The target is a YgiT-type zinc finger domain from Bacillota.

Target sequence: MIKNSFTTHVVNYSNSVIIIKNVPCEECEQCGEIFYTDEVAEQLEKLVEAAKSLLQDISVIDYSKVA

Starting minibinder sequence: SELRRRLERLIERLREAAERAESPRMRRFLRFLVRMARRNPHLAEEWIDFLEIVLEAIAKSPGGRLIIILGPPNGPEDEEFREALREFQ

Backbone model:
Amino acid sequence: MIKNSFTTHVVNYSNSVIIIKNVPCEECEQCGEIFYTDEVAEQLEKLVEAAKSLLQDISVIDYSKVA
Amino acid sequence: SELRRRLERLIERLREAAERAESPRMRRFLRFLVRMARRNPHLAEEWIDFLEIVLEAIAKSPGGRLIIILGPPNGPEDEEFREALREFQ
């Protein structure tokens, strides 16, 4: 059985780690495996690409507050 | 409670990571996380899980960049903690 859930998505790029909190996902209740819809996966790709341009050793971005 | 004990262990790990941090900005960030965690003794499990992931990421990439992106808020307590994170400079 699949349920709607949220997960923290982690991407390693070069010497950087990108951590995205509260990503919507689907979770298998039996095994706990996480799946993203195509729409969410596309949004994640865009966020990760934008994050690669950040130069500070620690950056905190609130996606919900971007105008 | 069990979550409180997890939080106390997390705070200790954050403090130790701050002491080892070579970047002044990373050290300030980790000390900020310690302060925020101490102010929230009933921090939601999802935030504790998130902070543990942050610690693991720092350990895997010493001296590297860390980018945290906060997705949609998930309730009032989530809003307060993320507001504090936004104040970090």

All structures and outcomes here are computed predictions, and none rests on a measurement.

## Step 1: R65L

R65L, in the binder's strand, is predicted to be strongly deleterious. Leucine keeps the backbone hydrogen bonds to target N15 and V17, but loses arginine's contacts with target L55 and Q56, including a hydrogen bond to the L55 backbone. This target loop, which also carries the acidic D57, probably prefers a long, positively charged side chain. The starting design remains the template.

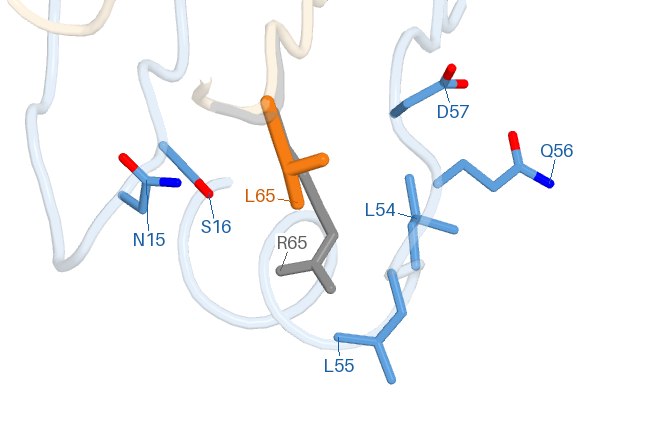
R65L beside target N15, S16 and L54 to D57, with the old side chain in gray, the new one in orange and the target's residues in blue. Here and below, any dashes link polar atoms that lie close in one sampled model; the text counts only contacts that most of the models share.

## Step 2: L66I

L66I, at the next strand position, comes out ahead in the prediction. Both residues touch target I58 and pair with the backbone of target D57 and S59, but isoleucine rests against target V17 where leucine meets I19. Its β-branched shape generally suits strands and may fit this hydrophobic patch better. L66I enters the template.

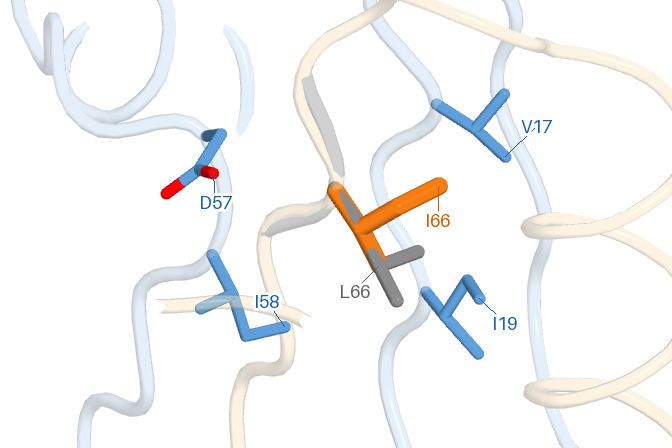
L66I with target V17, I19, D57 and I58.

## Step 3: P73L

P73L, in the loop after the binder's strand, is predicted to be deleterious and is dropped. Proline only grazes target N22 and S64, and leucine grazes just N22, so the contacts explain little. Proline's rigidity may help hold the loop in shape.

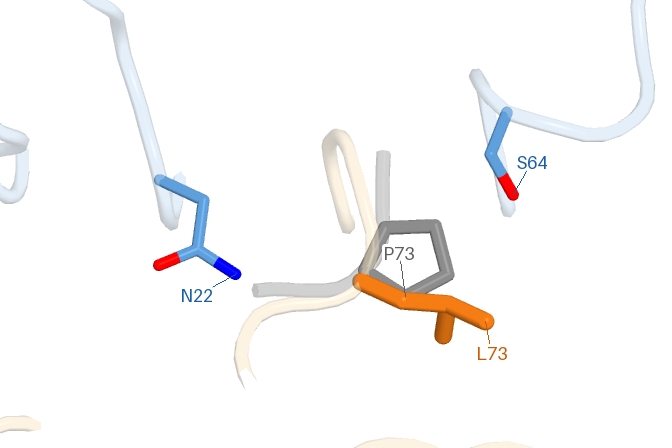
P73L near target N22 and S64.

## Step 4: F50M and R65G

F50M in binder helix 3 and R65G in the strand together come out far behind in the prediction. Methionine still meets target K21 but gives up the ring's contacts with target T8 and I19. Glycine preserves the backbone pairing, yet has no side chain to reach target L55 and Q56, and may loosen the strand. Binder I66 also loses touch with target V17 and I58. Either mutation could contribute, and neither is kept.

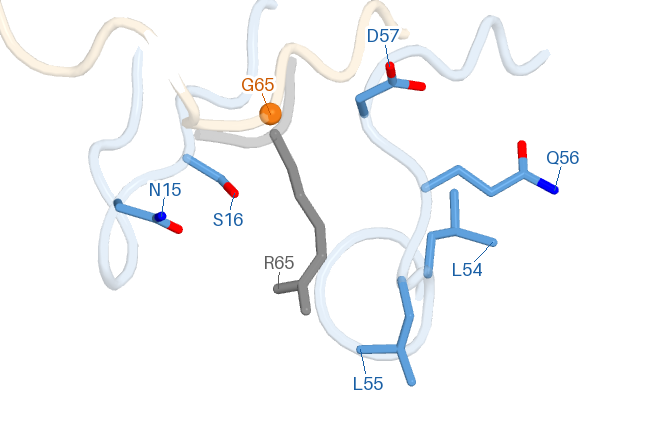
R65G with target N15, S16 and L54 to D57.

## Step 5: N74R and R82H

The combination of N74R, in the loop after the strand, and R82H, in binder helix 4, is predicted to be beneficial. Binder R74 retains the contact with target F6 and extends to target N22. At binder position 82, a salt bridge to target D62 gives way to a hydrogen bond with target K21. Elsewhere, binder I69 and P72 settle against target Y63, and binder R86 no longer sits by the like-charged target K65. The gain cannot be assigned to one mutation, and both join the template.

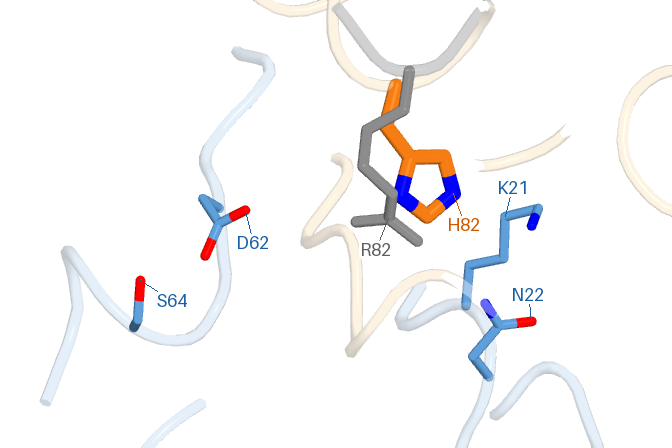
R82H among target K21, N22, D62 and S64.

## Step 6: G64A

G64A, just before the binder's strand, is predicted to be neutral. Alanine makes fuller contact with target N15, which glycine only brushes, while the salt bridge between binder R25 and target D57 disappears. The added methyl group brings no evident net benefit, so the template keeps G64.

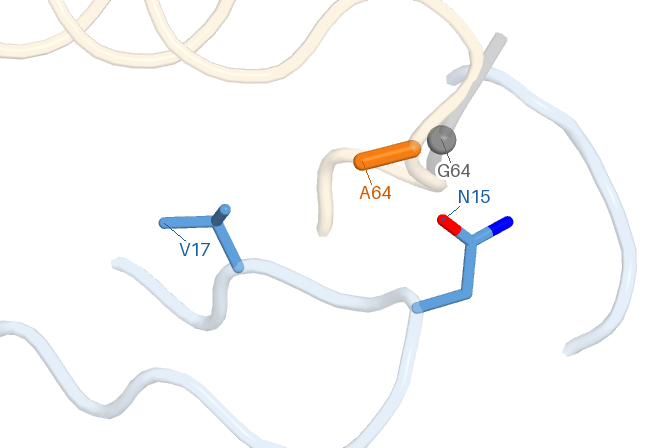
G64A next to target N15 and V17.

## Step 7: R65F and L70F

R65F and L70F, at opposite ends of the binder's strand, are predicted to be strongly deleterious as a pair. The binder shifts on the target. Its F65 pairs with the backbone of target D57 and S59 in place of N15 and V17, while its F70 leaves target V60 and I61 for a surface that includes I20, P24 and L47. This suggests that the strand slips out of register to accommodate the rings. The template is unchanged.

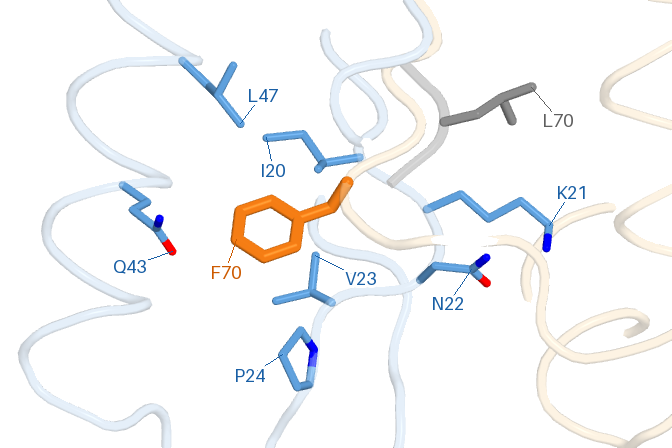
L70F, with the old binder overlaid on the new pose, beside target I20 to P24, Q43 and L47.

## Step 8: R25V and F50Y

R25V in binder helix 2, combined with F50Y in helix 3, comes out behind in the prediction. Valine lies against target D57 and I58, but cannot reproduce arginine's salt bridge to D57 or its hydrogen bonds to target Q56 and the I58 backbone. Tyrosine keeps phenylalanine's contacts with target T8 and K21 and adds I19. The lost polar bonds are a plausible cause, although neither mutation is tested alone. Both are discarded.

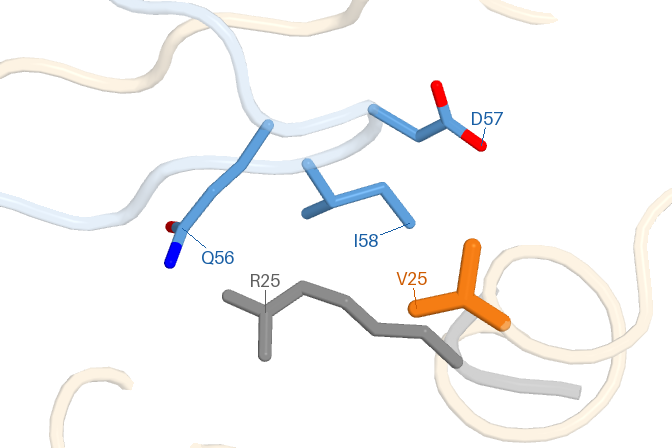
R25V facing target Q56, D57 and I58.

## Step 9: I53T

I53T, in binder helix 3, comes out level with the template in the prediction. Isoleucine sits against target T8 and I19, whereas the smaller, more polar threonine only skims these and target V10. Close hydrophobic contact from this position therefore seems dispensable. The template retains I53.

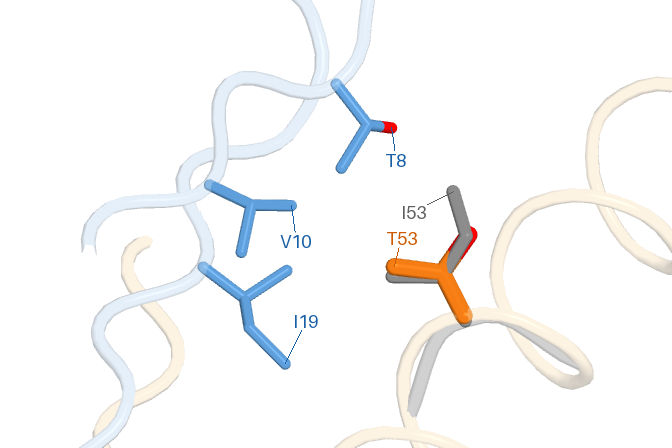
I53T with target T8, V10 and I19.

## Step 10: R25K

R25K, in binder helix 2, is predicted to be neutral and is not adopted. Lysine keeps the positive charge, the contact with target I58, and the hydrogen bonds to target Q56 and the I58 backbone. It lacks arginine's salt bridge to target D57, which suggests that this bridge is optional while the other interactions hold.

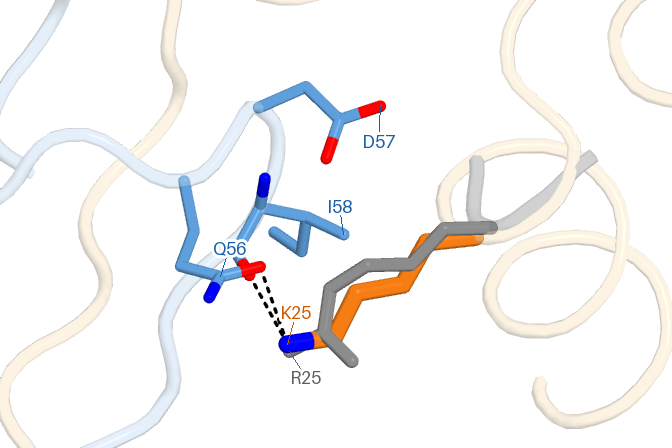
R25K beside target Q56, D57 and I58.

## Step 11: I67V and P72W

I67V in the binder's strand and P72W in the following loop are together predicted to be deleterious. Valine preserves the backbone pairing and the contacts with target I18 and L54, and adds target A51. Tryptophan keeps proline's contact with target Y63 and spreads over target V23, P24, Q43 and L47.

Meanwhile, binder W47, F50 and R65 lose their respective contacts with target K21, T8 and L55. These losses, or a more flexible loop without proline, may outweigh the extra surface covered. Neither mutation is carried forward.

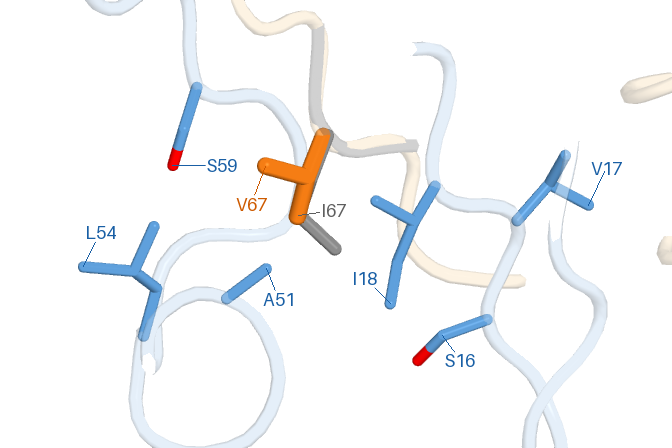
I67V among target S16, V17, I18, A51, L54 and S59.

## Step 12: R65K

R65K, in the binder's strand, is predicted to be neutral. Like arginine, lysine runs alongside target L55, Q56 and D57, and it also touches target S16 and donates a hydrogen bond to the target L54 backbone. Set against leucine in step 1, this supports a preference for a long, positive side chain that can reach the loop's carbonyls. R65 stays in the template.

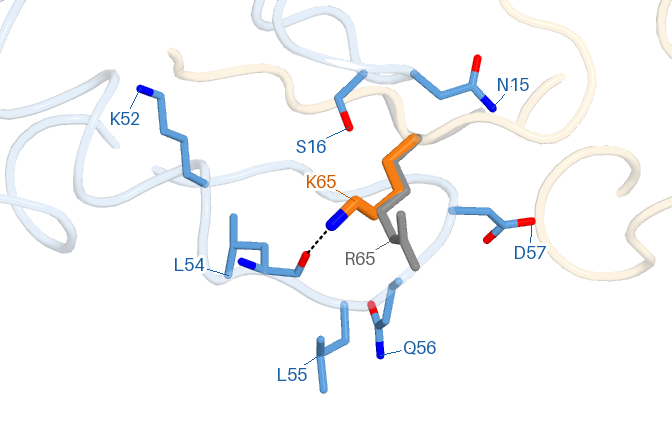
R65K with target N15, S16, K52 and L54 to D57.

## Step 13: R25Q and R65E

With R25Q in helix 2 and R65E in the strand, the binder comes out far behind in the prediction. Glutamine hydrogen-bonds to target D57, but the salt bridge and the hydrogen bonds to target Q56 and I58 are gone. Glutamate holds the backbone pairing, loses contact with target L55 and places a negative charge beside target D57. Removing both positive charges and adding an acid probably makes a poor electrostatic match for this loop. The pair is rejected.

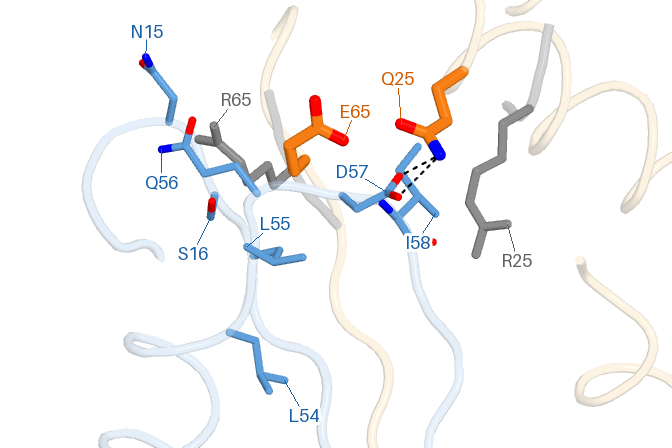
R65E and R25Q around target N15, S16 and L54 to I58.

## Step 14: Q89R

Q89R, at the binder's C-terminus, makes no clear difference in the prediction. Glutamine lies against target S59 and V60, while arginine finds no lasting partner, so these terminal contacts appear to matter little. The template keeps Q89.

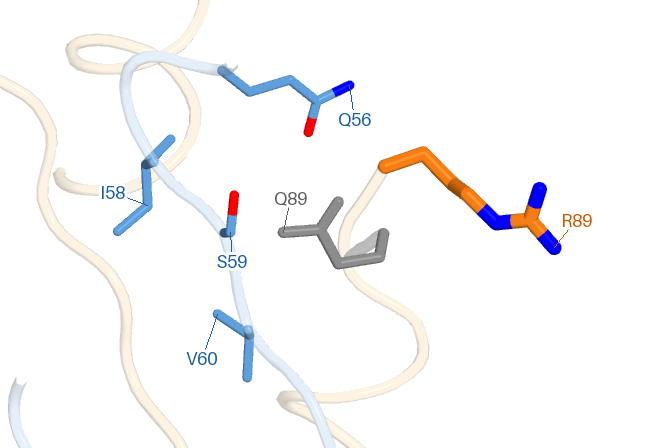
Q89R near target Q56, I58, S59 and V60.

## Step 15: R25F and R74K

R25F in binder helix 2, paired with R74K in the loop after the strand, is predicted to be deleterious. Phenylalanine touches target D57 but makes none of arginine's polar bonds, and binder S23 also loses its hydrogen bond to that aspartate. Lysine maintains the contacts with target F6 and N22, so R25F is the likelier cause, though it is not isolated. Neither mutation is kept.

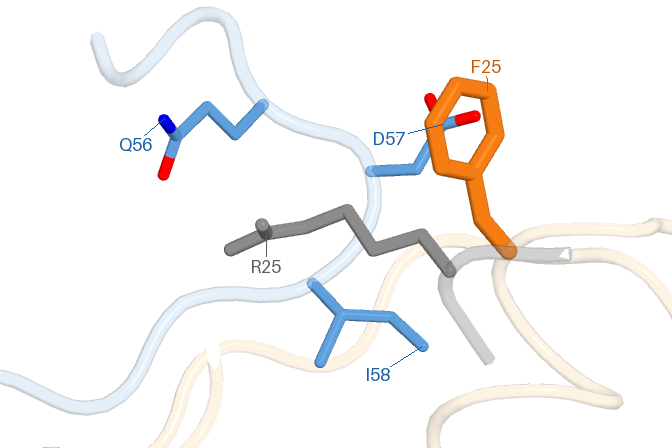
R25F with target Q56, D57 and I58.

## Step 16: S23P and I66G

S23P, in the loop before binder helix 2, and I66G, in the strand, are jointly predicted to be strongly deleterious. Proline lacks the serine's hydrogen bond to target D57. Glycine gives up the hydrophobic contacts with target V17 and I58, and its backbone pairs with target Q56 and S59 instead of D57 and S59. Binder R25 also loses interactions with target Q56, D57 and I58. Both mutations plausibly unsettle the same region, and the template stays as it is.

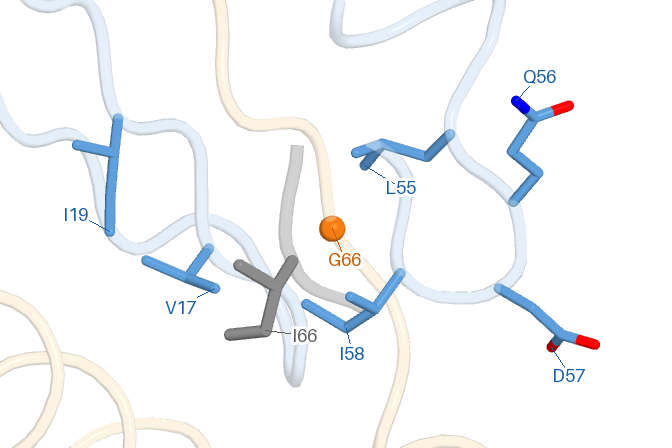
I66G with target V17, I19 and L55 to I58.

## Final design

The best design is the template from step 5, carrying L66I, N74R and R82H. It comes out far ahead of the start in the prediction, and its interface is modelled with confidence.

Final sequence: SELRRRLERLIERLREAAERAESPRMRRFLRFLVRMARRNPHLAEEWIDFLEIVLEAIAKSPGGRIIIILGPPRGPEDEEFHEALREFQ

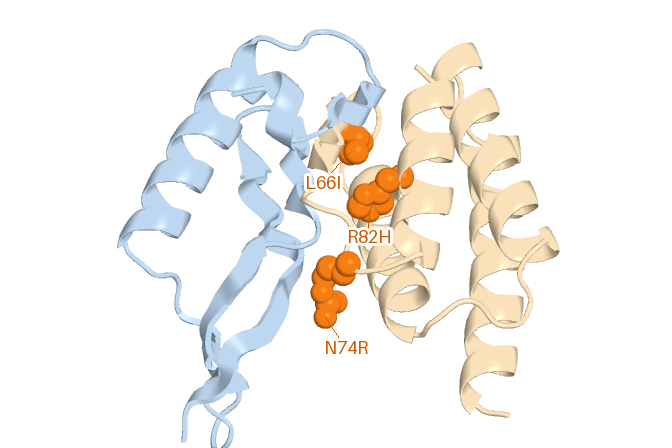
The whole final complex, with the target in pale blue, the binder in pale orange and the side chains that differ from the start as orange spheres.

## What this target wants

The predictions favor a binder strand, residues 65 to 70, that pairs with target N15 to K21 along one edge and target D57 to Y63 along the other. Its side chains from 66 to 70 are aliphatic, and isoleucine does better than leucine at 66, against target V17 and I58.

At the target loop around D57, the predictions favor long, positive hydrogen-bond donors: arginine or lysine at binder positions 25 and 65, with lysine tried at only one at a time. Near target F6, K21 and N22, they favor keeping binder P73 and combining R74 with H82. Binder F50 covers target T8 and K21 but is never varied alone, while binder positions 53, 64 and 89 each tolerate the substitution tried.

The clearest changes to avoid are leucine at binder position 65 and, less severely, at 73. Evidence from paired mutations also argues against glycine or glutamate at 65, uncharged residues at 25, glycine at 66, and aromatic rings at both ends of the strand. Covering more target surface, as binder F70 and W72 do, brings no predicted gain in designs that also lose established contacts.